# Reading an antibody's interface with a MoaD/ThiS protein

A loop glutamate, ringed by heavy-chain side chains, marks the antibody's site on this MoaD/ThiS family protein from Methanohalophilus.

Target sequence: MAAKKVRLFANVREKAGTSEIEVNGDTVSEILDEIIAKYPNLEELIFEDGKKLRGYINILINGENIQHIEGTDSTITEKDEVAIFPPVSGG

Starting antibody Fv: VH: QVQLVQSGAEVKKPGASVKVSCKAFGYDFTLYSMHWVRQAPGQGLEWVGWINPRHDIIRYAQKFQGRVTMTRDTSISTAYMELSRLRSDDTAVYYCARTNLDSPFALESWGQGTMVTVSS VL: DIQMTQSPSSVSASVGDRVTIACQASQYIYYFLNWYQQRPGKAPQLLIYAANYLGSGVPSRFSGSGSGTDFTLTINSLQPEDFATYYCQQPLSDPLTFGGGTKLEIK

In silico complex, binder last:
């Protein structure tokens, strides 16, 4: 199982202490599970009660929001570019 | 640099079909979706649909369902939009557009547009 | 469907002026709001994404703000090249929808 690169933005990046991480997983759900295992402090930023993604958290595969694909069941390969993009602050 | 080059202008009669092409340069055509957006003369922008080759998803706006077909030929990095049973209110410029990782959720790269005129 | 309502439909202003364009979504869209600039005879160009991020190469006189249902595009110190039509667009849910546009004319 090849590692996937995940780019982290804004306050998710700050909380993780890095702008990019490598994780294993073949779906967004699996990727997220590994991210939380490595960076437990991200759980409250990403998930609501019951492991539901917060409505303002966006996960992109090749620039497309997973909500337009298969949600957290969307598949990921090592060629894909994955990003987690939280809401902008301010404004 | 991402570049999208569309086929030339078309004049059609009502009831005919048109097939617009969009040839892609400068990226892995098999990974990124292609969106189609049209603009009637003097009017705003209207999303027609989307083809996502990575996840085998094709979606059309409801008003075009049954009349539009979006396809691609990966061997020549070209996406196609075909609209059938044309009527005069299908007269518009048809654009292809692609999202980009650096501007998430946004259509950053646009083709030059293809004018389709439907007249008797 | 999420309707996007822009105001005003047109505005006339002088070089150097500050112009504000409003966009309202019919449903809550968080920060999922893009702005495009379209010059006459040209394809649209991305201006602002995610409510307030500048697109590549976009001058700093452009800014975006807002979240939820109410969004604003601001152009500080208008330049002659800013003569164009501006569209907001939500990418949150299908069908993707655009505002009706705001035509900016420079005196």
């Amino acid at each position: 199982m090849a590692a996937k690169k995940v780019r982290l933005f804004a306050n998710v990046r700050e909380k993780a202490g890095t702008s990019e991480i490598e994780v294993n997983g073949d779906t967004v759900s699996e990727i997220l599970d590994e991210i939380i295992a490595k960076y437990p402090n991200l759980e409250e930023l990403i998930f609501e009660d019951g492991k539901k993604l917060r409505g303002y958290i966006n996960i992109l595969i090749n620039g497309e929001n997973i909500q337009h694909i298969e949600g957290t069941d969307s598949t990921i390969t090592e060629k894909d570019e994955v990003a987690i993009f939280p809401p902008v602050s301010g404004g | 640099q991402v570049q999208l080059v569309q086929s030339g202008a078309e004049v059609k009669k009502p009831g005919a079909s048109v097939k617009v092409s969009c040839k892609a340069f400068g990226y892995d055509f098999t990974l990124y979706s292609m969106h189609w957006v049209r603009q009637a003369p003097g009017q705003g922008l209207e999303w027609v649909g989307w083809i996502n080759p990575r996840h085998d998803i094709i979606r059309y706006a409801q008003k075009f369902q049954g009349r539009v077909t979006m396809t691609r030929d990966t061997s020549i990095s070209t996406a196609y939009m075909e609209l059938s049973r044309l009527r005069s209110d299908d007269t518009a410029v048809y654009y292809c557009a692609r999202t980009n990782l650096d501007s998430p959720f946004a259509l950053e790269s646009w083709g030059q547009g293809t004018m389709v005129t439907v007249s008797s | 469907d999420i309707q996007m309502t822009q105001s005003p439909s047109s505005v006339s202003a002088s070089v150097g002026d500050r112009v504000t364009i409003a966009c309202q979504a019919s449903q809550y869209i968080y920060y999922f709001l893009n702005w495009y600039q379209q010059r006459p005879g040209k394809a649209p160009q991305l201006l602002i994404y995610a409510a307030n991020y500048l697109g590549s190469g976009v001058p700093s006189r452009f800014s975006g703000s807002g979240s939820g249902t109410d969004f604003t595009l601001t152009i500080n110190s208008l330049q002659p090249e800013d003569f164009a039509t501006y569209y907001c667009q939500q990418p949150l849910s299908d069908p993707l929808t655009f505002g009706g546009g705001t035509k900016l004319e420079i005196k």

All structures and binding effects here are computed, and only experiments could confirm them. Numbering is sequential along each chain. Binder residues are labelled heavy or light, and each trial is compared with the baseline, the best design so far.

## Trial 1

Heavy Ser33 touches target Glu64, heavy Arg59 grazes target His68 and Ile69, and heavy Leu101 meets target Arg7 and Glu81. Light Tyr31 hydrogen-bonds to the target backbone at Tyr56 and Phe85. What follows from heavy S33N/R59Q/L101K with light Y31F?

Prediction: The variant is predicted to bind far worse, with no reliable pose. Losing the tyrosine hydroxyl or placing lysine near target Arg7 could contribute, but neither is isolated.

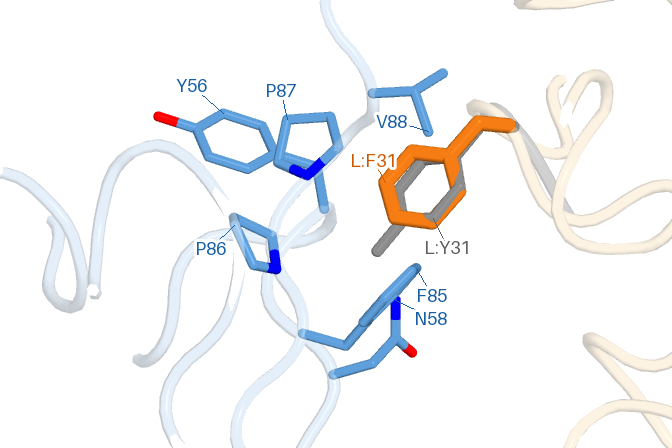
Light Y31F is overlaid on the earlier pose near target Tyr56 and Phe85, with the old side chain gray, the new orange and target residues blue. Here and below, any dashes link polar atoms that lie close in one sampled model; the text counts only contacts that most of the models share.

## Trial 2

Light Asp94, in CDR-L3, hydrogen-bonds to target His68. How does light D94L fare?

Prediction: It is predicted to be helpful and joins the baseline. Leucine rests against target His68, and light Tyr31 gains contact with target Val88. Covering the histidine ring may be worth more than a hydrogen bond that competes with water.

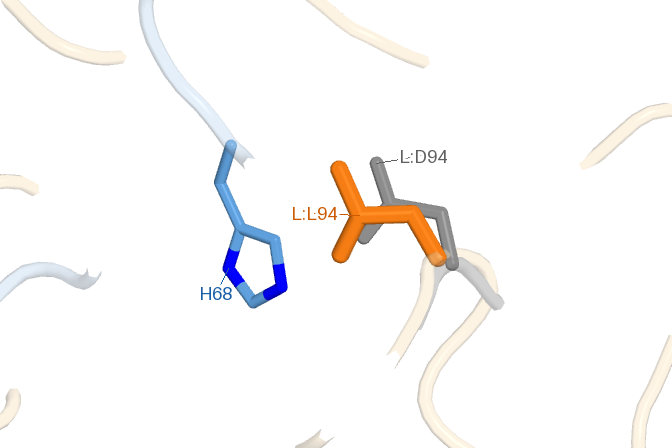
Light D94L appears beside target His68.

## Trial 3

Heavy Leu31 contacts target Asn62 and Lys79. In CDR-H3, heavy Leu101 touches target Arg7, Glu81 and Ala83, heavy Asp102 grazes target Arg7, and heavy Pro104 covers target Leu60 and Phe85. What does heavy L31R/L101Y/D102V/P104L do?

Prediction: It is far inferior by the score and yields no dependable pose. Replacing proline might disturb the loop's shape, although any of these mutations could be responsible.

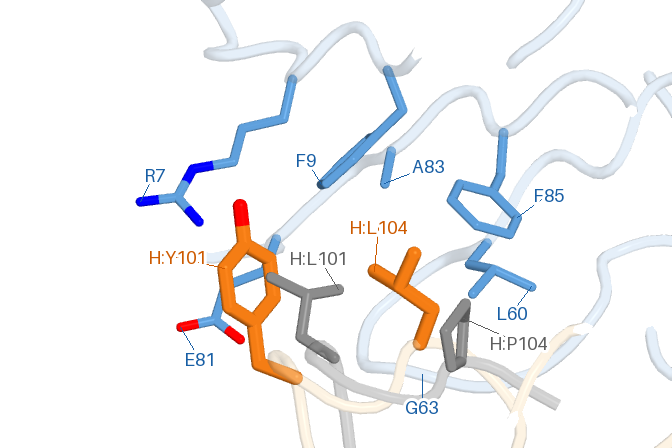
Heavy L101Y/P104L is shown with target Arg7, Leu60, Glu81 and Phe85.

## Trial 4

Heavy Asn100 brushes target Gly63, and heavy Asp102 brushes target Arg7. Light Tyr30 lies against target Gly55 and Tyr56, while light Ala50 skims target Phe85 and Val88. What about heavy N100T/D102S with light Y30H/A50P?

Prediction: The set is predicted to be harmful. Light His30 only grazes target Tyr56, and heavy Ser102 and light Pro50 make no lasting contact. Light Ala51 reaches target Val88, but thinner packing overall may explain the decline.

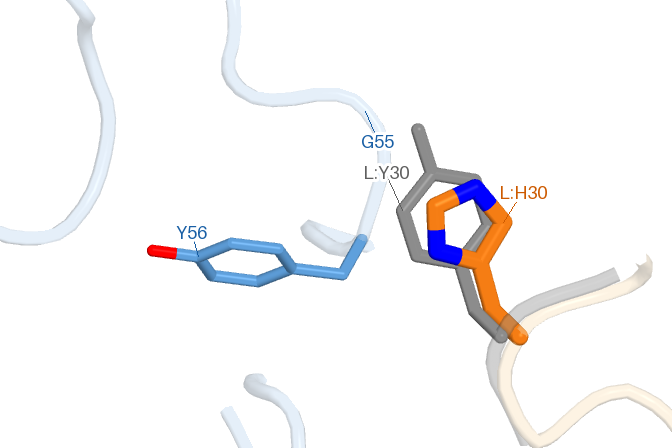
Light Y30H is drawn with target Gly55 and Tyr56.

## Trial 5

Heavy Asn52 skims target Glu64 and Ile69, and heavy Pro104 covers target Leu60 and Phe85. Light Phe32 meets target Asn58, and light Asn52 grazes target Val88. How does heavy N52T/P104H with light F32L/N52V compare?

Prediction: It is predicted to bind worse. Heavy His104 touches target Asn58 and Phe85 but not Leu60, and heavy Thr52 loses steady contact. Proline may fit this nonpolar patch better, though its role is not isolated.

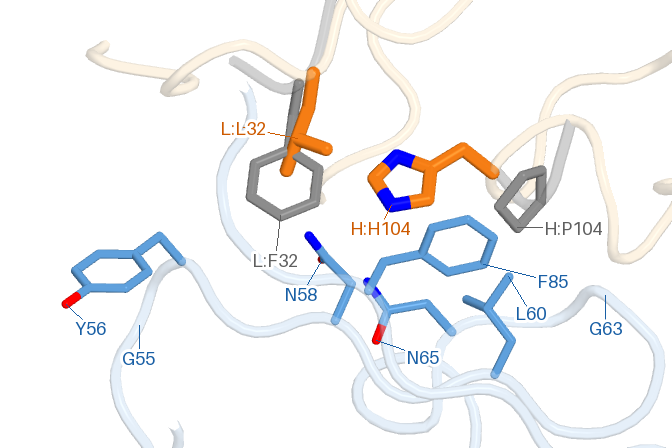
Heavy P104H and light F32L appear with target Asn58, Leu60 and Phe85.

## Trial 6

Light Pro91, in CDR-L3, lightly touches target His68. What is the effect of light P91S?

Prediction: The mutation is predicted to be harmful. Serine keeps the faint contact, but hydrogen bonds disappear between heavy Tyr32 and target Glu81, and between heavy Arg54 and target Thr75. Local contacts do not explain these losses.

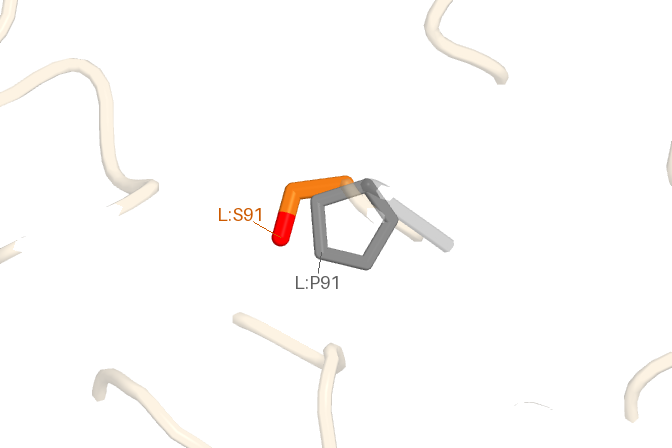
Light P91S is shown with no target residue near enough to draw.

## Trial 7

Light Leu92 hydrogen-bonds to target His68 through its own backbone. What happens with light L92K?

Prediction: It is predicted to be harmless, and the baseline stays. Lysine keeps the bond, probably because the side chain takes no part in it.

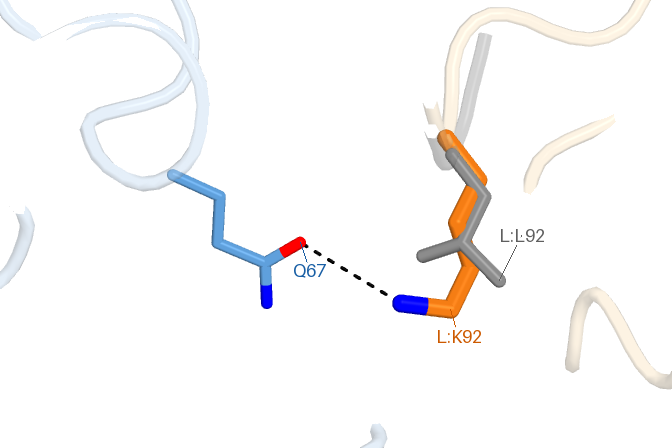
Light L92K appears near target Gln67.

## Trial 8

Heavy Trp50, in CDR-H2, lies against target Glu64 and His68. How does heavy W50R fare?

Prediction: It is inferior by the score. Arginine forms a salt bridge with target Glu64 but leaves His68, and heavy His35 loses its hydrogen bond to that glutamate. The broad ring seems to support this arrangement better than a complementary charge.

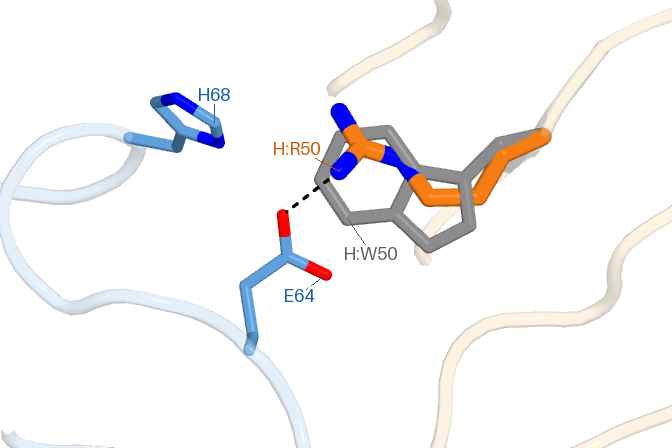
Heavy W50R is shown with target Glu64 and His68, the old binder overlaid on the new pose.

## Trial 9

Heavy His55 touches target Ile61 and Ile69 and bonds to the target's Thr75 backbone. Heavy Trp50 meets target Glu64 and His68, heavy Asp102 grazes target Arg7, and heavy Pro104 covers target Leu60 and Phe85. What does heavy W50H/H55V/D102E/P104L do?

Prediction: This combination is predicted to bind far worse, and no trustworthy pose emerges. Altering several packing surfaces together may remove too much support.

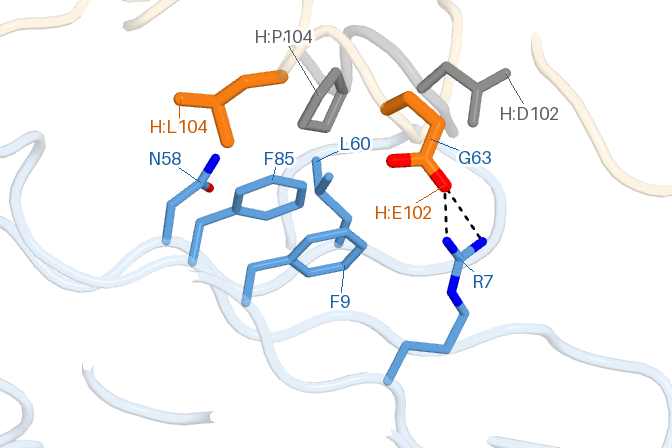
Heavy D102E/P104L is drawn with target Arg7, Phe9, Leu60 and Phe85.

## Trial 10

Light Phe32, in CDR-L1, rests against target Asn58. What does light F32L do alone?

Prediction: It is superior by the score and enters the baseline. Leucine retains the contact, and light Ala50 settles against target Phe85, while light Tyr31 leaves target Val88. The smaller side chain may let its neighbours seat better.

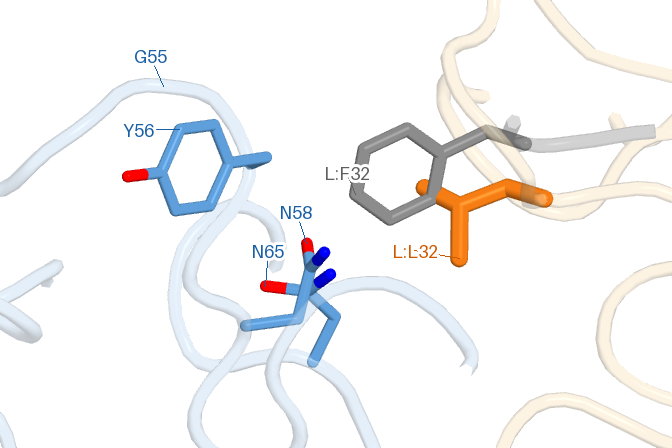
Light F32L appears with target Tyr56, Asn58 and Asn65.

## Trial 11

Light Pro91 still grazes target His68. How does light P91S fare with light Leu32 present?

Prediction: Here it is predicted to be harmless, though it is not kept. Contacts are essentially unchanged. The contrast with trial 6 suggests that serine's effect depends on its surroundings.

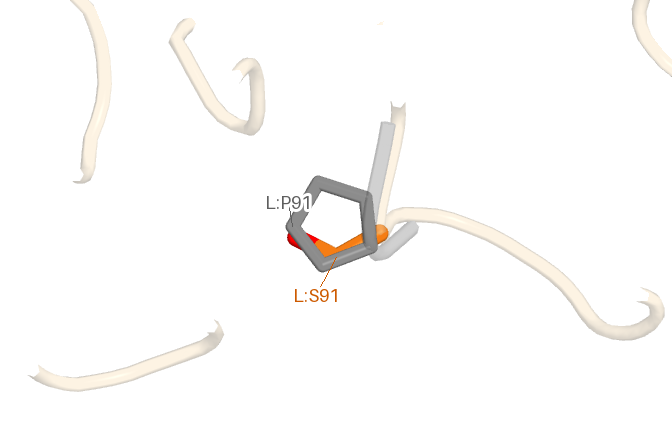
Light P91S is pictured without target residues, none being close enough.

## Trial 12

Heavy Phe105, in CDR-H3, covers target Asn58, Leu60 and Phe85. What follows from heavy F105G?

Prediction: The variant is predicted to bind about equally well, leaving the baseline unchanged. Glycine merely brushes target Gly63, and light Tyr31 loses its bond to target Asn58. The ring apparently adds little despite its contacts.

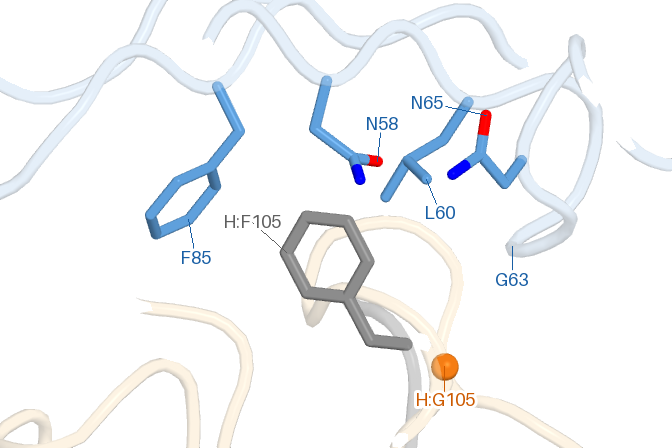
Heavy F105G is shown with target Asn58, Leu60, Gly63 and Phe85.

## Trial 13

Heavy Ser33, in CDR-H1, sits against target Glu64. What happens with heavy S33K?

Prediction: It is predicted to be very harmful, with no credible pose. Despite the attractive charge, lysine probably needs more room than this position offers.

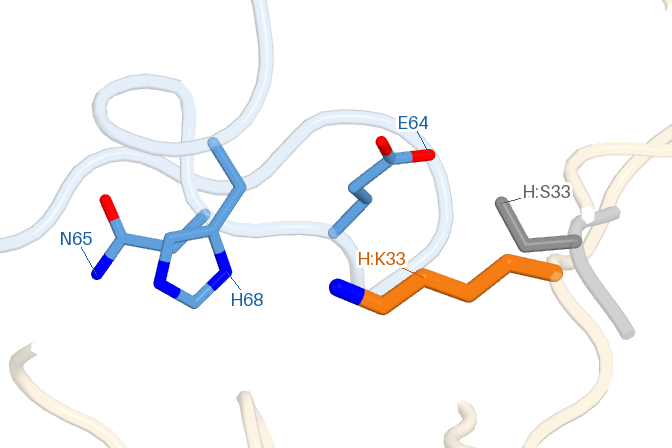
Heavy S33K appears with target Glu64, Asn65 and His68.

## Trial 14

Light Tyr31 hydrogen-bonds to target Asn58 and the target backbone at Tyr56 and Phe85, and lies against target Pro86 and Pro87. How does light Y31E compare?

Prediction: It is predicted to bind worse. Glutamate touches only target Val88. It likely cannot replace tyrosine's pairing of a flat ring with a hydrogen-bond donor.

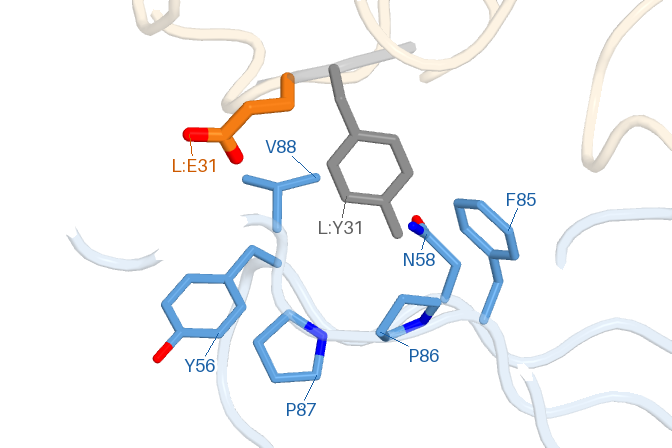
Light Y31E is drawn with target Tyr56, Phe85, Pro86, Pro87 and Val88.

## Trial 15

Heavy Tyr32 touches target Asn62 and hydrogen-bonds to target Glu81. What does heavy Y32L do?

Prediction: The mutation is predicted to be harmful. Leucine still meets target Asn62 but cannot bond to Glu81, and heavy Leu31 loses its backbone bond to target Asn62. This polar patch appears to favor tyrosine's reach and hydroxyl.

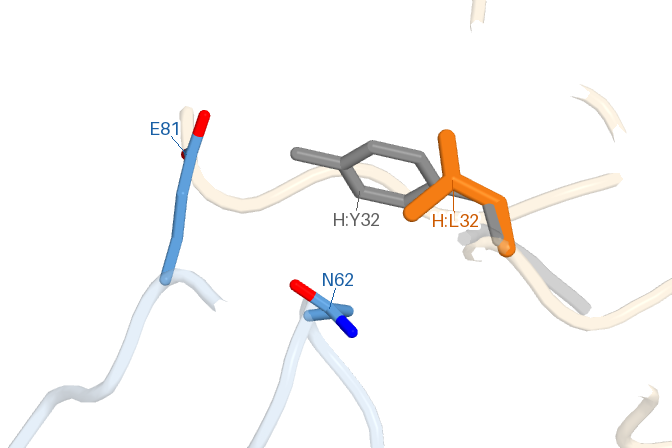
Heavy Y32L appears beside target Asn62 and Glu81.

## Trial 16

Heavy Ile57 touches target Ile69, and heavy Leu101 meets target Arg7, Glu81 and Ala83. Heavy Phe105 covers target Asn58, Leu60 and Phe85, and light Pro91 grazes target His68. What about heavy I57L/L101F/F105G with light P91S?

Prediction: The set is predicted to bind better and becomes the baseline. Heavy Leu57 keeps target Ile69, and heavy Phe101 lies against target Arg7 and Glu81. Heavy Trp50 gains a hydrogen bond to target Glu64, while heavy Asp102 trades a salt bridge with target Arg7 for contact with Phe9. Heavy F105G and light P91S were each neutral on the same baseline, so the gain may come from the other mutations or from the combination.

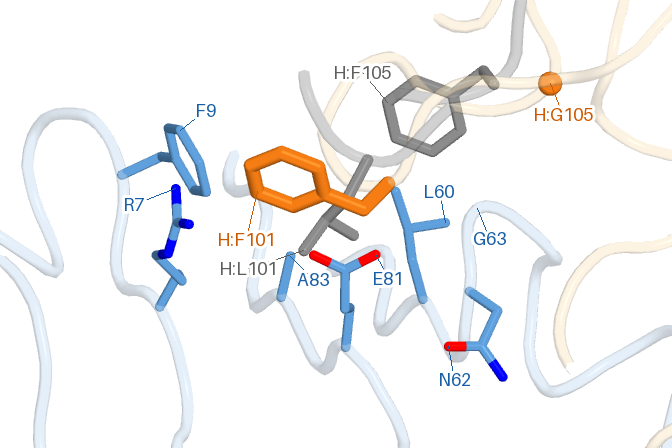
Heavy L101F/F105G is shown with target Arg7, Leu60, Gly63 and Glu81.

## What this target wants

The best design carries heavy I57L/L101F/F105G and light F32L/P91S/D94L. It is predicted to bind far better than the start, with a confidently modelled interface.

Final sequence: VH: QVQLVQSGAEVKKPGASVKVSCKAFGYDFTLYSMHWVRQAPGQGLEWVGWINPRHDLIRYAQKFQGRVTMTRDTSISTAYMELSRLRSDDTAVYYCARTNFDSPGALESWGQGTMVTVSS VL: DIQMTQSPSSVSASVGDRVTIACQASQYIYYLLNWYQQRPGKAPQLLIYAANYLGSGVPSRFSGSGSGTDFTLTINSLQPEDFATYYCQQSLSLPLTFGGGTKLEIK

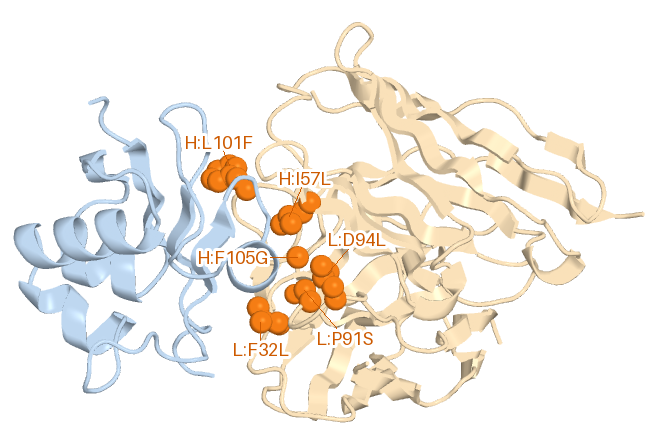
The final complex shows the target in pale blue, the binder in pale orange and side chains that differ from the start as orange spheres.

The predictions favor surrounding target Glu64 with a small heavy Ser33, an aromatic heavy Trp50, and hydrogen bonds from heavy His35 and Thr99. They favor tyrosines at heavy 32 and light 31, which both pack and hydrogen-bond, and leucines at light 32 and 94. Heavy Arg54, His55, Phe101 and Pro104 also carry the modelled interface, though none is tested alone. Heavy 105 and light 92 tolerate the replacements tried.

The predictions disfavor long, positive side chains at heavy 33 or 50, even beside a glutamate, and replacing heavy Tyr32 or light Tyr31 with residues that lack the ring and hydroxyl.